Student: The target is an endoribonuclease L-PSP from Paracoccaceae, or possibly one domain of it: MYHEVIESPEAPLPLGTYTQARKAGNMIFLSGQAPIDPVEGSLAACTPEVQIRQCLKNLAAVARQAGGSLDDVVKVTVFLTDFGDFPIVNRCMAEFFSEPYPARSAVGAVALPAGGAVAIEAIMMLETC

The starting antibody Fv is: VH: EVQLVESGGGLIQPGGSLRLSCAASGLTLRKYDMHWVRQAPGKGLEWVSVLFLSGKPYYADSVKGRFTISRNNSKNTLYLQMNSLRAEDTAIYYCARDEDVNFDSWGQGTLVTVSS VL: DIQMTQSPSSVSASVGDRVTITCRASQGIYNALAWYQQKPGKAPQLLIYAASKLQSGVPPRFSGSGSGTDFTLTITSLQPEDFASYYCQQQLSGYRTTFGGGTKVEIK

In silico complex, binder last:
């Protein structure tokens, strides 16, 4: 009743004490996505570009399960182990999002889950029909 | 072994149309972002267009509305449809592969000349 | 758009010389900069990416440095095959990548 758990079979299933997303009112909080291929269950190919795309694909799958799309995302936080990959984030976000783009933080991290180069979390907002 | 070969250039009058092709071998085009970059005679490089691997296109402001980028996955070929050509579109047109934002493979280019 | 100002526009040099080319961005681009070499009648070839990392197969006499707005390409001992045009490219702005005006390195 108070908050709904969202789980997409097209994104990596949770491997710990978290859910893919939680809905609270009109807001949906999407867990950080590691660049895990949901079919293979392992880290997507080693290039930063492919990893960033995989994170965004996983978020898109969760957003669809929530009844929306990436166009309903209002905030992203991008974690990078090498900030030199930031231009690749800009390029990939131009592909996956429409203007106006979501608000964004980008942060350098010492390490990320599964040894990935990137993780991305999001907040989306849906209007109840 | 990655090879990109452009074709379809030539002499055309202002207002005319041409379609450029970029045939790829040693790579699968739909797995990469692909770009067109042009170089006017004796001038520098100018980015023209990108086709993201998803099929989403973007264009430089100077060509938006006149040029269309596309690909045929079964032929592994990238295209640039150029309409309403102007004298300032005269250039060598290169296709380039984008890997991690770097243009790491380029074709040899095809010359487009727009003049009366 | 992020504009890239490259200097000098040309340089005359002899084999063995040190050549320095500069590139300035109109706003900060971190290290999102590449350098390309273009020999006459040929397509550009990637030399350096991320401001300072050498592409595979590029001789170590090439080096790149800088961050933010000011970047430098250095050739420490010019060889006959290095007479070419060099272009910088900013890679930060998503799909709207831009190039410098180029620097022609000519034999003295």
């Amino acid at each position: 009743m108070y908050h709904e758990v969202i789980e997409s079979p097209e994104a990596p299933l949770p491997l710990g004490t978290y859910t893919q997303a939680r809905k609270a009112g009109n807001m949906i909080f999407l867990s950080g996505q590691a660049p895990i291929d949901p079919v293979e269950g392992s880290l997507a190919a080693c290039t930063p570009e492919v990893q960033i795309r995989q994170c965004l694909k996983n978020l898109a799958a969760v957003a669809r399960q929530a009844g929306g799309s990436l166009d309903d995302v209002v905030k992203v936080t991008v974690f990078l182990t090498d900030f030199g990959d930031f231009p690749i984030v800009n390029r990939c976000m131009a592909e996956f999002f429409s203007e106006p783009y979501p608000a964004r933080s980008a942060v350098g991290a010492v390490a990320l889950p599964a040894g990935g180069a990137v993780a991305i979390e999001a907040i989306m907002m849906l209007e109840t029909c | 072994e990655v090879q990109l070969v452009e074709s379809g250039g030539g002499l055309i009058q202002p207002g005319g149309s041409l379609r450029l092709s970029c045939a790829a071998s040693g790579l699968t085009l739909r797995k990469y972002d692909m770009h067109w970059v042009r170089q006017a005679p004796g001038k520098g490089l100018e980015w023209v267009s990108v086709l993201f691997l998803s099929g989403k296109p973007y264009y430089a402001d100077s060509v938006k509305g006149r040029f269309t980028i596309s690909r045929n996955n079964s032929k592994n070929t990238l295209y640039l449809q150029m309409n309403s050509l102007r004298a300032e579109d005269t250039a060598i047109y290169y296709c380039a592969r984008d890997e991690d934002v770097n243009f790491d493979s380029w074709g040899q280019g095809t010359l487009v000349t727009v003049s009366s | 758009d992020i504009q890239m100002t490259q200097s000098p526009s040309s340089v005359s040099a002899s084999v063995g010389d040190r050549v320095t080319i500069t590139c300035r961005a109109s706003q900060g681009i971190y290290n999102a900069l590449a350098w390309y070499q273009q020999k006459p009648g040929k397509a550009p070839q990637l030399l350096i990416y991320a401001a300072s990392k050498l592409q595979s197969g590029v001789p170590p006499r090439f080096s790149g440095s800088g961050s933010g707005t000011d970047f430098t390409l250095t050739i420490t001992s010019l060889q006959p095959e290095d007479f070419a045009s060099y272009y910088c490219q900013q890679q930060l702005s998503g799909y709207r990548t831009t190039f410098g005006g180029g620097t022609k390195v000519e034999i003295k």

Where do they meet?

Tutor: Mainly on two target helices, one bearing E49 and R53, the other F86, P87, I88, N90, R91, A94 and E95. Antibody residues are marked HC or LC for heavy or light chain, numbered sequentially along each; unmarked residues are the target's. All structures and outcomes here are computed, not measured. Each mutant is compared with the template, the best design so far.

Student: Does HC V101T + LC Y30F + LC G94T cost us any binding?

Tutor: Yes, a large loss is predicted, with no reliable pose. In the template, HC V101 rests against P87, I88 and R91, LC Y30 against F86, and LC G94 grazes N90 and R91. Polar threonine may suit valine's greasy spot poorly, but any of the changes could be responsible.

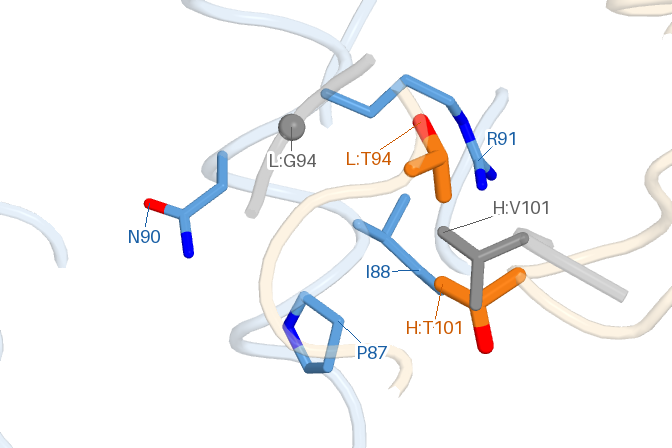
HC V101T and LC G94T near P87, I88, N90 and R91, with old side chains gray, new ones orange and target residues blue. Throughout, dashed lines are the polar contacts of just the one model drawn; the text goes by what most predictions agree on, which may be fewer bonds.

Student: Does HC K56V + HC D100N + LC Q91W weaken the interaction?

Tutor: Yes, greatly, in the prediction, and the pose is uncertain. Valine cannot make the hydrogen bonds from HC K56 to the A94 and F97 backbone. HC D100N removes a negative charge beside E49, while LC Q91W adds bulk near P87, perhaps too much.

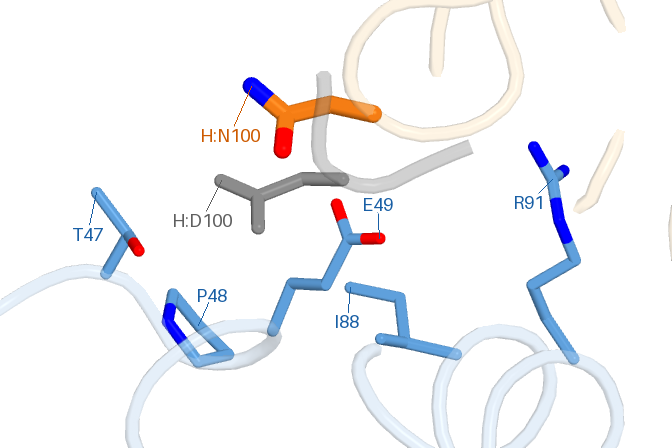
HC D100N with T47, P48, E49, I88 and R91.

Student: Would HC D33G + HC F52G + LC G94Y be preferred over the template?

Tutor: No, the template is predicted to bind far better, and the mutant cannot be placed with confidence. The glycines remove the HC D33 salt bridge to R91 and the HC F52 ring lying across R91, A94 and E95. That plausibly hollows out the interface, though LC G94Y might also crowd it.

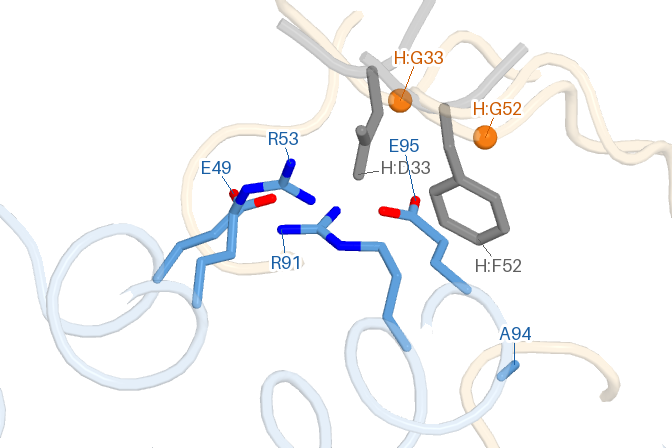
HC D33G and HC F52G with E49, R53, R91, A94 and E95.

Student: Is HC R30S + HC D33T a stronger binder or a weaker one?

Tutor: A stronger one, as modelled, and it becomes the template. HC D33 pairs with R91 but also sits near the acidic E49 and E95; threonine merely brushes E49. Relieving that repulsion may outweigh the lost salt bridge, since HC D98 also pairs with R91. HC position 30 makes no lasting contact either way, so its share is unknown.

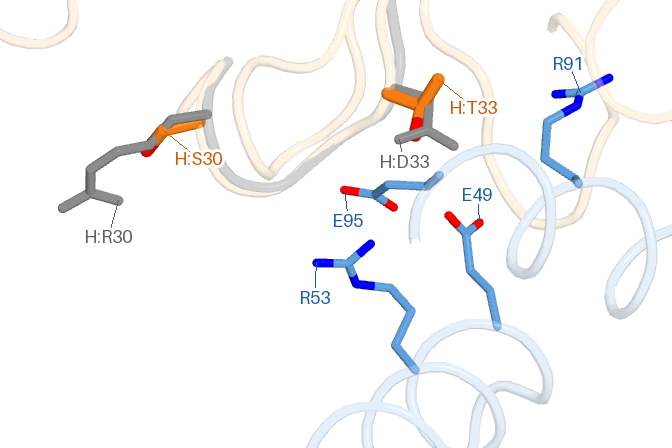
HC D33T and HC R30S with E49, R53, R91 and E95.

Student: How does HC F52L + LC Y30V + LC Y95I bind compared with the template?

Tutor: Much more weakly, by prediction, with no dependable pose. Three aromatics become smaller aliphatics: HC F52 over R91, A94 and E95, LC Y30 on F86, and LC Y95, which only skims the target. Lost surface contact is a likely cause.

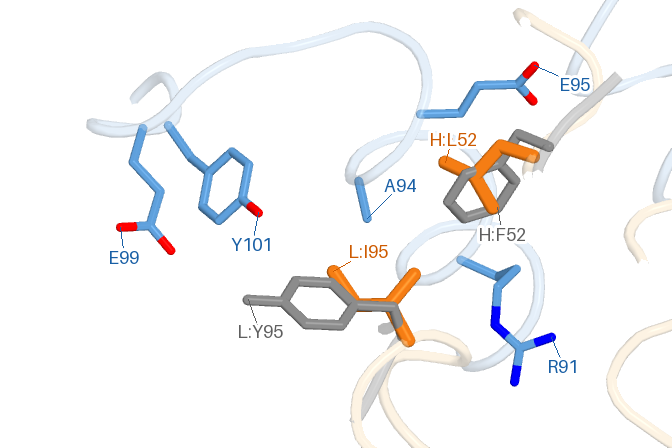
HC F52L and LC Y95I laid onto the template's pose, with R91, A94, E95, E99 and Y101.

Student: Is HC F52L + HC S54V + HC V101I better, worse or the same?

Tutor: Worse, in the model. HC L52 no longer reaches A94, HC V54 loses serine's hydrogen bonds to E95, and HC I101 keeps P87 and I88 but not R91. HC K56 and HC Y58 also lose backbone hydrogen bonds. New links from HC T33 to R91 and LC K53 to D82 apparently fail to compensate.

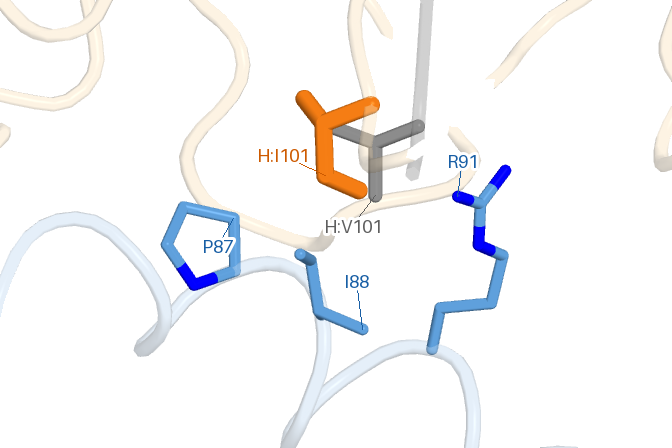
HC V101I with P87, I88 and R91.

Student: Is there a binding cost to HC S54D + HC Y58V + HC D98N?

Tutor: Yes, a heavy predicted cost, and the pose is unresolved. HC S54D puts an acid where serine hydrogen-bonds to E95, inviting repulsion. HC Y58V removes the hydroxyl that reaches the A94 backbone, and HC D98N removes the charge paired with R91.

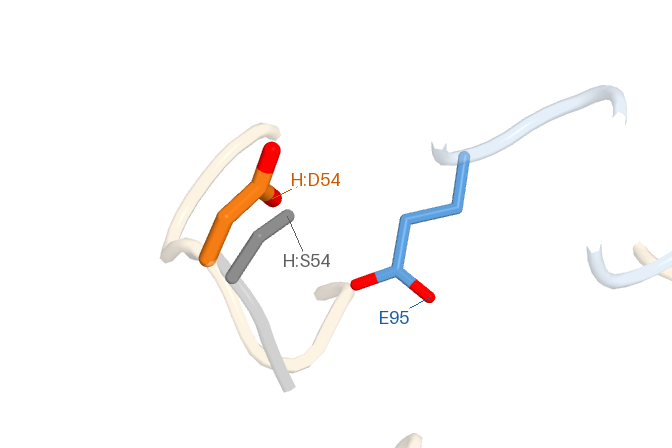
HC S54D laid onto the template's pose, with E95.

Student: Does HC L53D + LC Y95W loosen the interaction?

Tutor: Yes, it is predicted to be far weaker, with no trustworthy pose. HC L53 leans on R53 while its backbone bonds to E95. Aspartate might pair with R53, but it brings charge close to the target's acids, and tryptophan may not fit where LC Y95 skims R91 and A94.

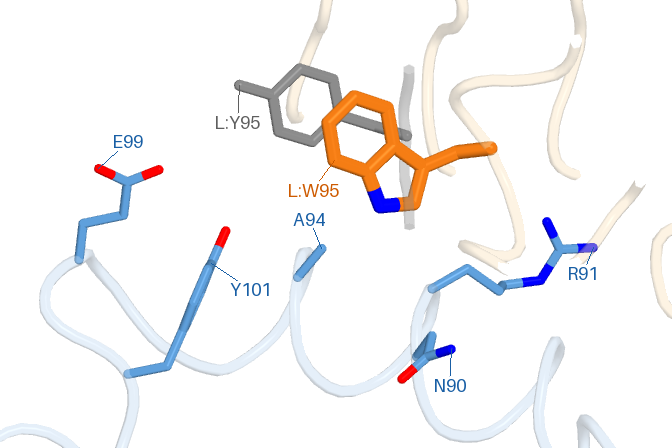
LC Y95W with N90, R91, A94, E99 and Y101.

Student: Would you prefer HC L53T + LC N31S + LC G94P to the template?

Tutor: No, the template is expected to bind better. HC T53 hardly reaches R53 and loses the backbone bond to E95, and LC S31 gives up a faint touch on G84. LC P94 keeps a backbone bond to R91 and adds contact with N90, but LC L92 slips off P87. The lost contacts seem to outweigh the gain.

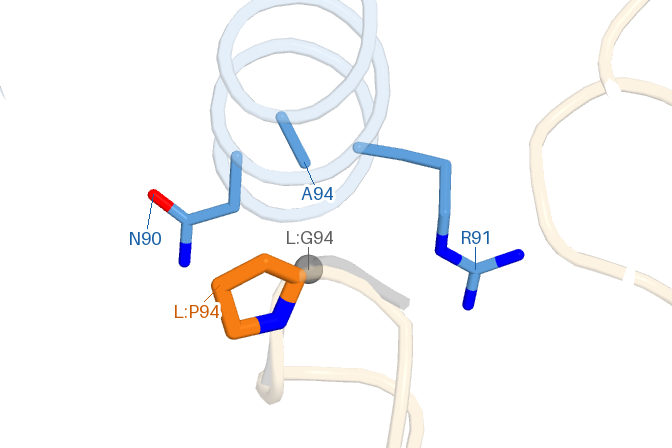
LC G94P with N90, R91 and A94.

Student: Which describes HC T33L + HC D98N, stronger or weaker?

Tutor: Much weaker, as computed, and its placement is doubtful. HC D98N removes the remaining salt bridge to R91, and leucine may be too bulky where HC T33 just brushes E49. Neither change is tested alone.

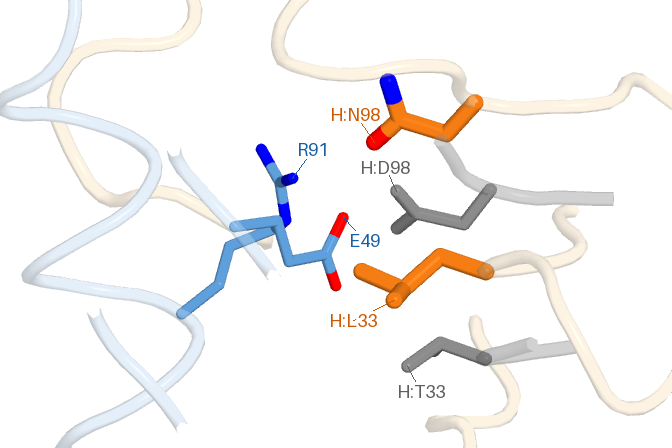
HC D98N and HC T33L with E49 and R91.

Student: Describe how HC F52Y + HC D98I + LC L92I binds relative to the template.

Tutor: Far more weakly, the prediction says, with no settled pose. HC D98I leaves R91 without its acidic partner, and HC F52Y adds a hydroxyl to a ring already pressed against the helix. LC L92I reshapes a side chain touching F86 and P87.

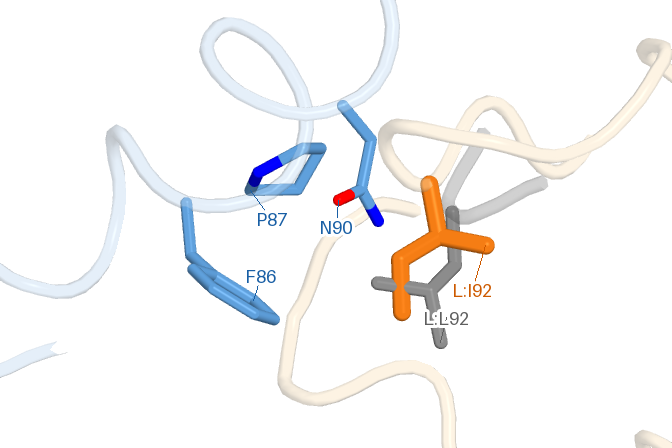
LC L92I laid onto the template's pose, with F86, P87 and N90.

Student: Is HC L53E + HC E99Y + LC L92I better, worse or the same?

Tutor: Better, by prediction, so it is the new template. HC E53 keeps leucine's contacts and adds a salt bridge to R53, the most visible gain. HC Y99 only grazes T47 and E49, as before, but removes a negative charge there. LC I92 keeps the contacts with F86, P87 and N90, suggesting that the previous mutant suffers from its HC changes.

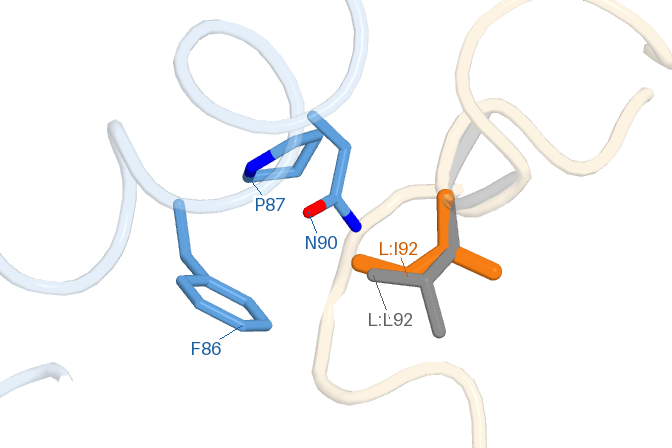
LC L92I with F86, P87 and N90.

Student: Do we lose binding with HC F52L + HC E53D + HC S54G?

Tutor: Yes, the predicted loss is large. HC D53 still pairs with R53, but the shorter acid lies near E49 and E95 and loses the backbone bond to E95. HC L52 again misses A94, and HC G54 keeps only its backbone bond to E95. HC K56 also loses E95 and F97, so the whole loop seems less well seated, despite some new packing elsewhere.

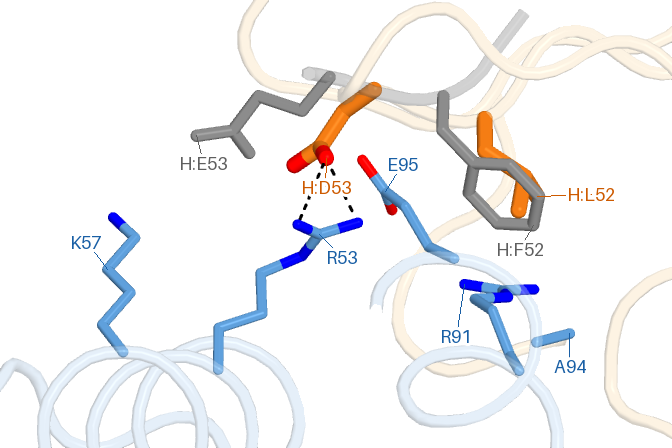
HC F52L and HC E53D with R53, K57, R91, A94 and E95.

Student: Does HC Y58L + HC D100M + LC Y95P weaken the interaction?

Tutor: No, it is predicted to tighten, and these changes are kept. HC M100 gives up one hydrogen bond to E49 but keeps its own backbone's, sheds the like charge, and lies against T47 as well as I88. HC L58 loses tyrosine's bond to A94 and scarcely touches it, while LC P95 settles against A94. HC T33 now bonds to R91, though LC G94 no longer does. Less repulsion and added nonpolar contact probably explain the gain.

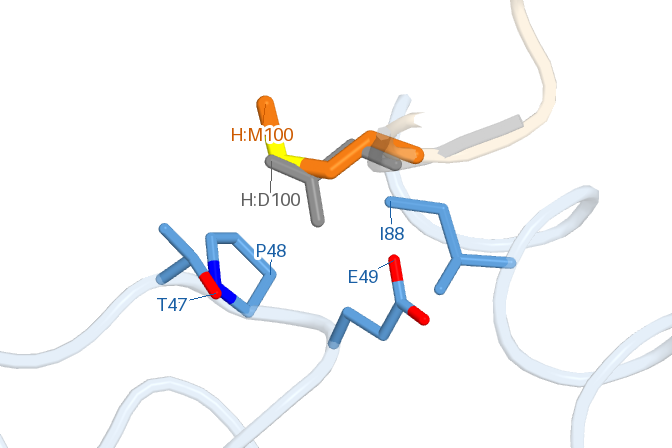
HC D100M with T47, P48, E49 and I88.

Student: Which design is best overall?

Tutor: That last one, predicted to bind far better than the start, with a confidently modelled interface. It carries HC R30S + D33T + L53E + Y58L + E99Y + D100M and LC L92I + Y95P.

Its sequence is: VH: EVQLVESGGGLIQPGGSLRLSCAASGLTLSKYTMHWVRQAPGKGLEWVSVLFESGKPLYADSVKGRFTISRNNSKNTLYLQMNSLRAEDTAIYYCARDYMVNFDSWGQGTLVTVSS VL: DIQMTQSPSSVSASVGDRVTITCRASQGIYNALAWYQQKPGKAPQLLIYAASKLQSGVPPRFSGSGSGTDFTLTITSLQPEDFASYYCQQQISGPRTTFGGGTKVEIK

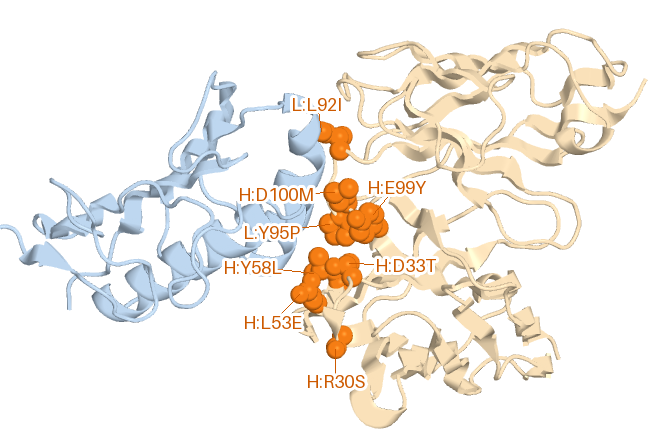
The whole final complex, with the target pale blue, the binder pale orange and side chains that differ from the start as orange spheres.

Student: So what does this target want from a binder?

Tutor: Since changes always come in groups, the lessons are inferences. The predictions favor surrounding R91 with aspartate at HC 98, a small neutral threonine at HC 33, phenylalanine at HC 52 and valine at HC 101. They favor glutamate at HC 53 for R53, serine at HC 54 for E95, and lysine at HC 56 for the A94 and F97 backbone. Largely nonpolar side chains suit the rest: LC Y30, LC A32 and LC I92 over F86 and P87, HC M100 against T47 and I88, and LC P95 on A94.

They disfavor replacing HC F52, HC S54 or HC D98, since every mutant that does so is predicted to bind worse. They also argue against aspartate at HC 33, 53, 54 or 100, near E49 or E95. An acid seems to earn its place here only when it pairs well with a target arginine.